# Side-chain replacements in a minibinder for phosphoribosylglycinamide formyltransferase

The target was a bacterial phosphoribosylglycinamide formyltransferase.

Target sequence: MKIAVLLSGSGRTLDNFHEKIAAGLLNASIEVVVSNVVSALGLTKARQYGYPAFPSRSNKETNDILSNYDVELVCLAGYLKLYKPLPQWARRVLNIHPALIPSFCGPGYYGMHVHRAVLKRGVKVSGCTVHFANEVYDEGPIVVQQCVPVFDDDSPETIAGRVFDSECIAYPEAINLIAEKGVDYYWRNLS

Starting binder sequence: GRKYQLIMPDLSGFKVSQQFELTDLLYAVYMGEDPDKVRRQFEDFVKKEGITDEQAILSFRELLDDRIDDVKEMEAEEAAAAQ

Predicted starting complex, target first:
């Protein structure tokens, strides 16, 4: 599976993808890395790993960059800008959310506030969701969900760490499943 | 309400305790807070916390500016659609 990675920050997910590819646990090749933040550490890491890496300040520029590479999936990896794909990628944008959709998603559920809301509500199970993105964000097909326990003595910090560890398993697993089953399989129940 | 949401910031270059304040700054911009006020709040926060990681500081400034531009574009699109 040939992937693009879009990021805005330190590149924690990029690090995980690089490590899992080297370990044979992620059946993908990273064709290009793009960030809306010129100084993002994730771009520096991408260049150190040997991946083509570019800043971009617009959807048009991002799509022009991606068009120079053989990209089958666009993986959002802490990307804080709305990505608007070209038609060839309209059903090929993958995202990860640090909760079990449909819970703790939508307006107001971002960053550490997701985990604060989990604790405030008192749920005993949290996790992450890897899904296809569409124009309405969280309405694309779900590929993988990973559950993590929520303990009575948790803080938002300890939940965030446990959820991120599950993201590191779930995101590569989702890409591998898409490579095996094909993109169209996941969209088969939607008009 | 705003249609665009902050999906998940990767602020791992900061302490977790600092990430709460930083995500609140990004959200304040999204909710229409004065950009100059939010920029000052970030600079004051850096001083208060004694943050010295110049790379993390620079990348957050750029992220904040990009978010401000996105909100301006979204507001312009909404205004055009109402005409």
């Amino acid at each position: 599976m040939k992937i693009a990675v879009l990021l805005s920050g330190s590149g924690r997910t990029l690090d995980n993808f690089h490590e899992k590819i080297a370990a044979g646990l992620l059946n993908a090749s990273i064709e290009v890395v793009v960030s809306n933040v010129v100084s993002a550490l994730g771009l520096t890491k991408a260049r150190q790993y040997g991946y083509p890496a570019f800043p971009s300040r617009s959807n048009k520029e991002t799509n022009d960059i991606l068009s120079n590479y053989d990209v089958e999936l666009v993986c959002l990896a802490g990307y804080l800008k709305l990505y608007k794909p070209l038609p060839q990628w309209a059903r090929r944008v993958l995202n990860i959310h640090p909760a079990l959709i449909p819970s703790f998603c939508g307006p107001g559920y971002y960053g550490m506030h997701v985990h604060r809301a989990v604790l405030k509500r008192g749920v005993k199970v949290s996790g992450c969701t890897v899904h296809f993105a569409n124009e309405v964000y969280d309405e694309g097909p779900i590929v993988v969900q990973q559950c993590v326990p929520v303990f009575d003595d948790d803080s938002p910090e300890t939940i965030a760490g446990r959820v991120f560890d599950s993201e590191c398993i779930a995101y590569p697993e989702a890409i591998n499943l898409i490579a095996e089953k094909g993109v169209d399989y996941y969209w088969r129940n939607l008009s | 309400g705003r249609k665009y949401q902050l999906i998940m910031p990767d602020l791992s270059g900061f302490k977790v305790s600092q990430q709460f304040e930083l995500t609140d700054l990004l959200y304040a911009v999204y909710m229409g807070e004065d950009p100059d006020k939010v920029r000052r709040q970030f600079e004051d926060f850096v001083k208060k916390e004694g943050i010295t990681d110049e790379q993390a500081i620079l990348s957050f400034r750029e992220l904040l500016d990009d978010r401000i531009d996105d909100v301006k574009e979204m507001e312009a699109e909404e205004a055009a659609a109402a005409q």

All structures and outcomes described here were predicted by computation, and none was measured by experiment.

## Design 1: Gly13 to Gln

Benchmarked against the starting binder, the Gly13 to Gln variant ranked far higher for predicted binding. Glycine, in a binder loop, had made no persistent contact, whereas glutamine rested against target Ser10 and Leu41. Binder Gln55 also gained contact with Leu41. The added side chain probably covered surface that glycine had left bare. This variant became the parent sequence, the basis for further replacements.

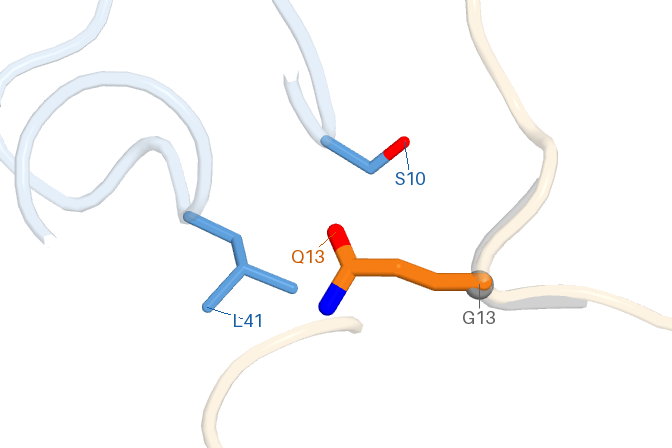
Gly13 to Gln near target Ser10 and Leu41, with the old residue in gray, the new side chain in orange and target residues in blue. Only one of the repeated predictions is pictured each time, with dashes for its possible hydrogen bonds; the text follows the consensus of the predictions, so the two can differ.

## Design 2: Gln19 to Glu

Modelling placed Gln19 to Glu about level with the parent sequence. Both side chains, on binder helix 1, only grazed target Met112, so the added charge probably had little to act on. The replacement was not kept.

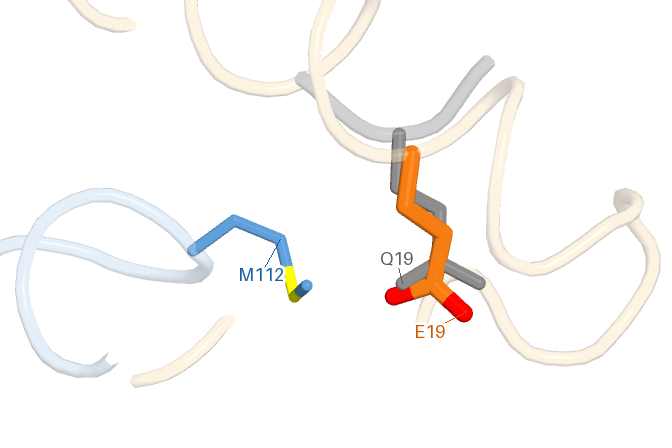
Gln19 to Glu beside target Met112.

## Design 3: Arg67 to Phe

With Arg67 to Phe, predicted binding improved over the parent sequence. Arginine, on binder helix 3, had hydrogen-bonded to the backbone of target Leu80; phenylalanine packed against that residue instead. A nonpolar ring plausibly suited the leucine better, although the binder loop also rearranged its hydrogen bonds to target Ser10. Phe67 joined Gln13 in the parent sequence.

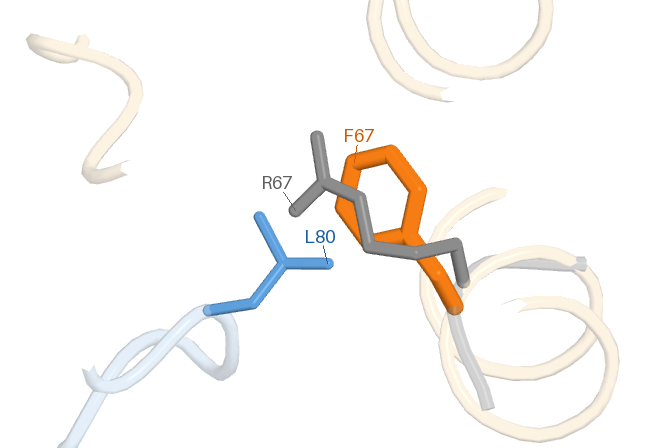
Arg67 to Phe beside target Leu80.

## Design 4: Leu6 to Phe

Relative to the parent sequence, Leu6 to Phe weakened the predicted association. This binder loop position kept its contact with target Leu80 and now reached Tyr110. However, binder Met8 lost contact with Tyr110, and binder Pro9 with target Ser8, suggesting that the ring displaced its neighbours. Leu6 was retained.

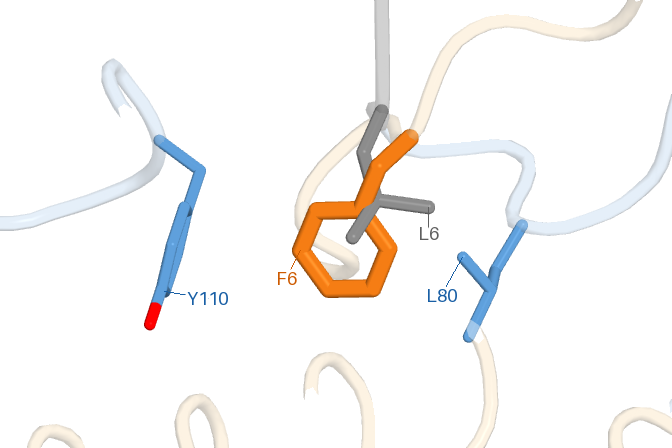
Leu6 to Phe with target Leu80 and Tyr110.

## Design 5: Leu63 to Ile

In the predictions, Leu63 to Ile looked like a large step backward from the parent sequence. Leucine, on binder helix 3, had nestled against target Val37 and Leu80, but the variant could not be placed reliably on the target. Isoleucine is just as large and nonpolar, so its branching nearer the backbone may have spoiled the fit. Leu63 stayed.

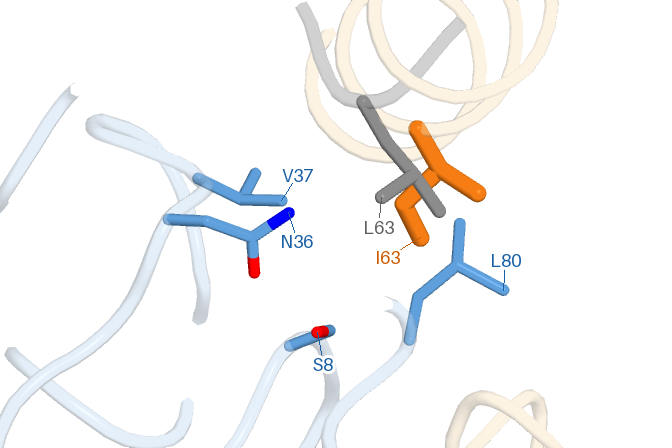
Leu63 to Ile among target Ser8, Asn36, Val37 and Leu80.

## Design 6: Ser59 to Ala

Introducing Ser59 to Ala into the parent sequence sharply lowered its predicted affinity. This position on binder helix 3 still touched target Ser39, but its backbone no longer hydrogen-bonded to that residue. Alanine has the same backbone groups, so the loss may have reflected a local shift. The contacts did not fully explain so large an effect, and Ser59 was kept.

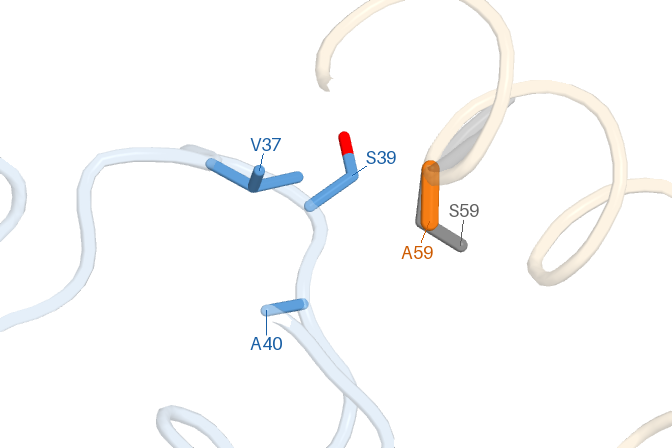
Ser59 to Ala near target Val37, Ser39 and Ala40.

## Design 7: Asp24 to Lys

Compared with the parent sequence, the Asp24 to Lys variant ranked far lower for predicted binding. Aspartate, on binder helix 1, had formed hydrogen bonds with target Tyr110 and His113. With lysine, no trustworthy arrangement of the complex emerged. A long, positive side chain presumably could not stand in for a short hydrogen-bond acceptor, and the replacement was discarded.

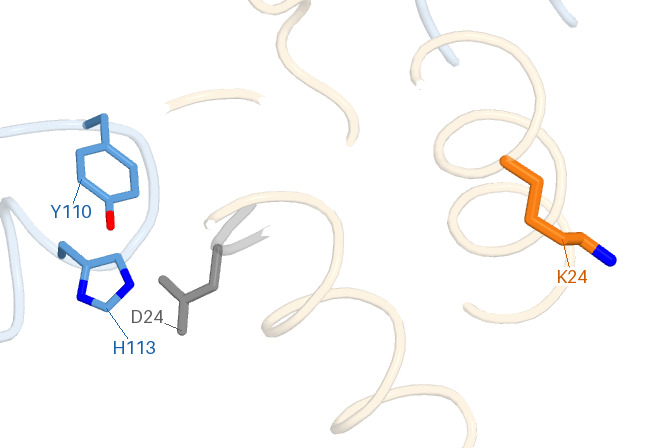
Asp24 to Lys, overlaid on the pose of the parent sequence, with target Tyr110 and His113.

## Design 8: Gln13 to Ser

The calculations put Gln13 to Ser far below the parent sequence. Serine in this binder loop still hydrogen-bonded to target Ser10, but lacked glutamine's packing against Ser10 and Leu41. Since glycine had also fared much worse than glutamine, the position appeared to need reach, which a hydrogen bond alone could not replace. Gln13 remained.

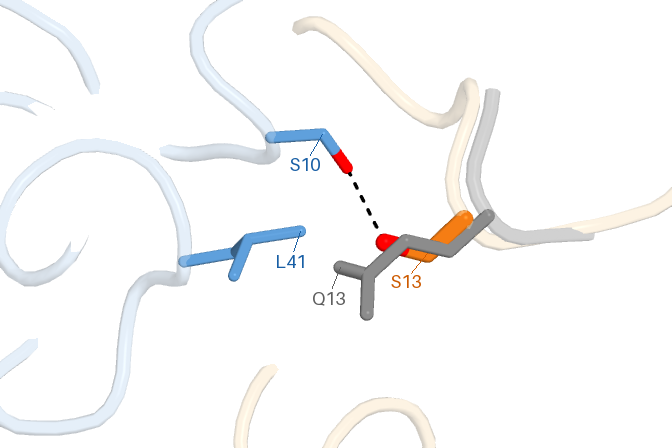
Gln13 to Ser with target Ser10 and Leu41.

## Design 9: Pro9 to Ala

For Pro9 to Ala, predicted binding deteriorated relative to the parent sequence. Proline had lain against target Ser8 and Leu80, while alanine touched only Leu80. Contacts also shifted at binder Asp10 and Ser12, so the ring probably helped shape the binder loop as well as supplying surface. Pro9 was retained.

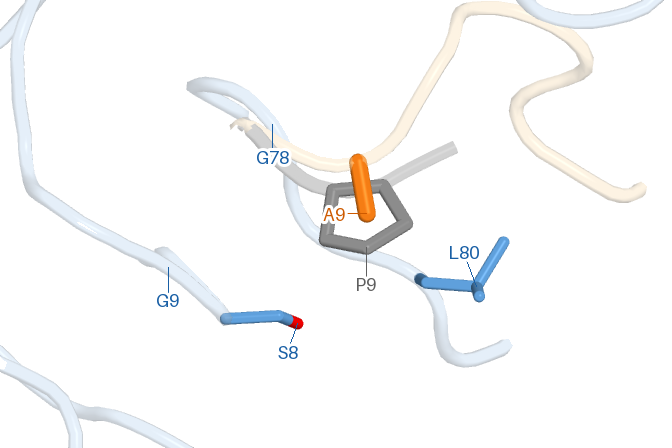
Pro9 to Ala among target Ser8, Gly9, Gly78 and Leu80.

## Design 10: Glu77 to Gln

Relative to the parent sequence, Glu77 to Gln left the predicted association essentially unaltered. Glutamate, late in binder helix 3, had formed a salt bridge with target Lys84, whereas glutamine found no lasting partner. The bridge apparently contributed little, as is common for charge pairs exposed to water. The parent sequence stayed as it was.

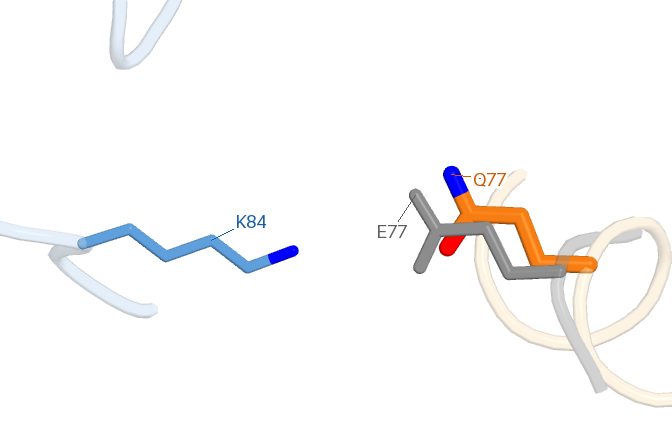
Glu77 to Gln beside target Lys84.

## Design 11: Glu62 to Val

As modelled, Glu62 to Val looked like a major setback for the parent sequence. Glutamate, on binder helix 3, had leaned on target Val37 and hydrogen-bonded to the backbone of Val38 and Ser39, as well as the Ser39 side chain. The variant gave no dependable binding mode. Valine's short, nonpolar side chain cannot make such bonds, a likely cause. Glu62 was kept.

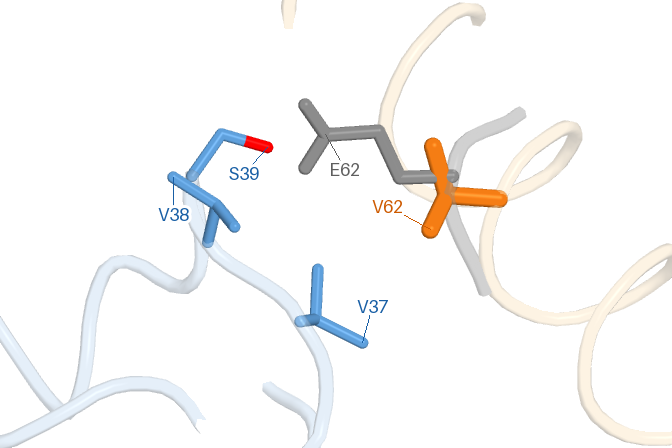
Glu62 to Val beside target Val37, Val38 and Ser39.

## Design 12: Asp70 to Lys

Introducing Asp70 to Lys greatly reduced the expected affinity of the parent sequence. Aspartate, on binder helix 3, had formed a salt bridge with target Lys81; after the replacement, the binder's placement became uncertain. Reversing the charge probably turned attraction into repulsion, and the variant was set aside.

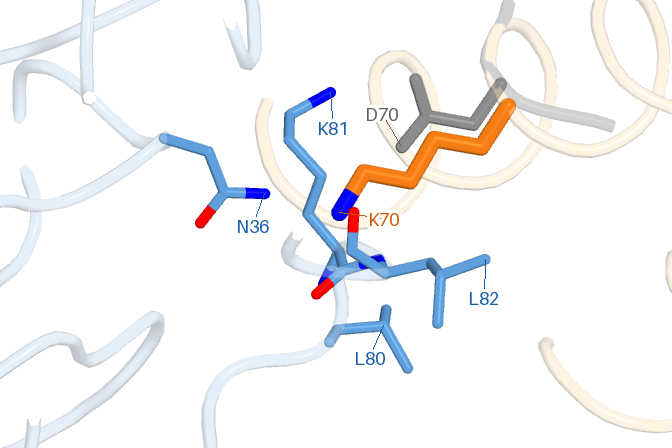
Asp70 to Lys, overlaid on the pose of the parent sequence, with target Asn36, Leu80, Lys81 and Leu82.

## Design 13: Glu62 to Phe

Set against the parent sequence, the Glu62 to Phe variant ranked far lower for computed binding. As with valine at this helix 3 position, no convincing complex was obtained. Neither a small nor a large nonpolar side chain could substitute, which pointed to glutamate's hydrogen bonds with target Val38 and Ser39 as the important feature. Glu62 again stayed.

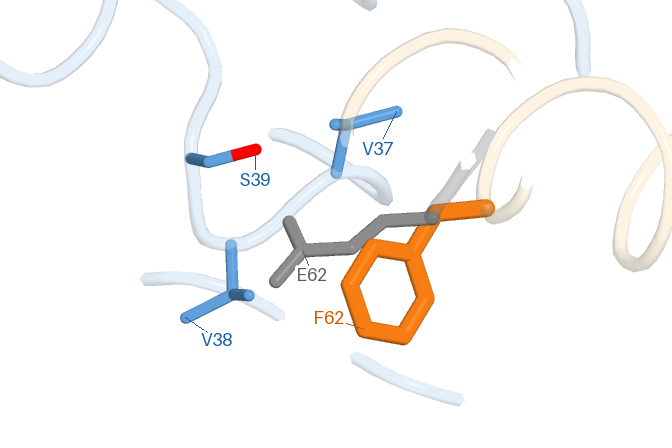
Glu62 to Phe beside target Val37, Val38 and Ser39.

## Design 14: Leu63 to Gln

Prediction placed Leu63 to Gln far beneath the parent sequence. From binder helix 3, glutamine still touched target Val37 and added a hydrogen bond to the Ser8 backbone, but it lost contact with Leu80. Together with the isoleucine result, this suggested that the site required both leucine's shape and its nonpolar character. The replacement was dropped.

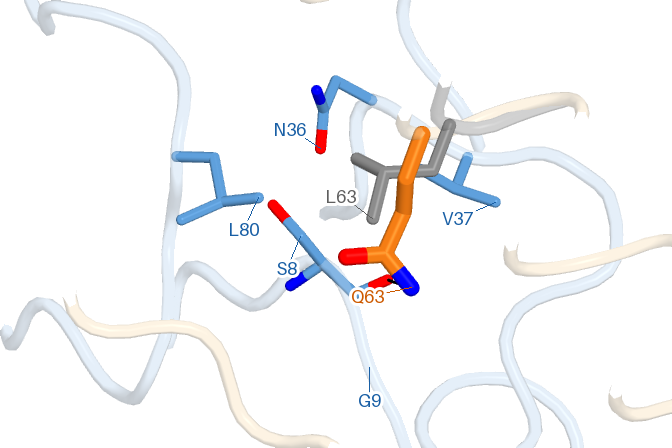
Leu63 to Gln among target Ser8, Gly9, Asn36, Val37 and Leu80.

## Design 15: Thr23 to Leu

With Thr23 to Leu, modelled binding declined from that of the parent sequence. Threonine, on binder helix 1, had touched target Tyr110; leucine also reached Gly111 and Met112. Meanwhile, binder Met8 lost its contact with Gly111. As at position 6, a larger side chain may have gained surface at a neighbour's expense. Thr23 was retained.

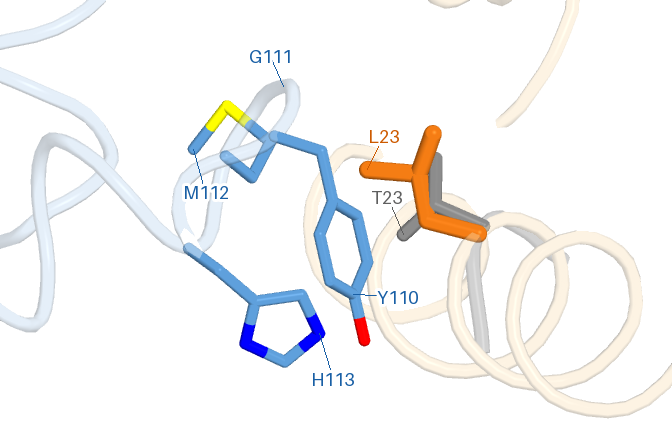
Thr23 to Leu near target Tyr110, Gly111, Met112 and His113.

## The final design and what the target favored

The best design combined Gly13 to Gln with Arg67 to Phe. It ranked far above the starting binder for predicted binding, and its interface was modelled with confidence.

Final binder sequence: GRKYQLIMPDLSQFKVSQQFELTDLLYAVYMGEDPDKVRRQFEDFVKKEGITDEQAILSFRELLDDFIDDVKEMEAEEAAAAQ

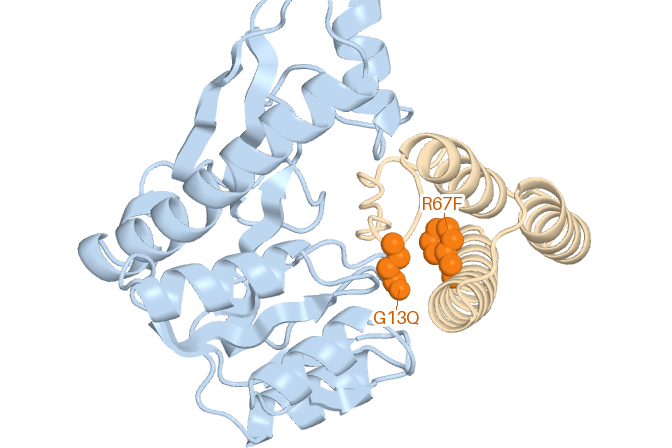
The whole final complex, with the target in pale blue, the binder in pale orange and the side chains that differ from the start as orange spheres.

The predictions favored well-fitted nonpolar side chains around target Leu80, supplied by binder Leu6, Pro9, Leu63 and Phe67. At binder position 13, they favored a side chain long enough to lie against target Ser10 and Leu41, as glutamine did.

Among polar contacts, they favored acidic binder residues with specific partners: Asp24 for target Tyr110 and His113, Glu62 for target Val38 and Ser39, and Asp70 for target Lys81. Serine was also strongly preferred to alanine at binder position 59. Binder positions 19 and 77 accepted either glutamine or glutamate.

The changes to avoid, by these predictions, were charge reversal at binder positions 24 and 70, nonpolar residues at 62, even a close relative of leucine at 63, and added bulk at 6 and 23, where reaching more target residues came with poorer predicted binding.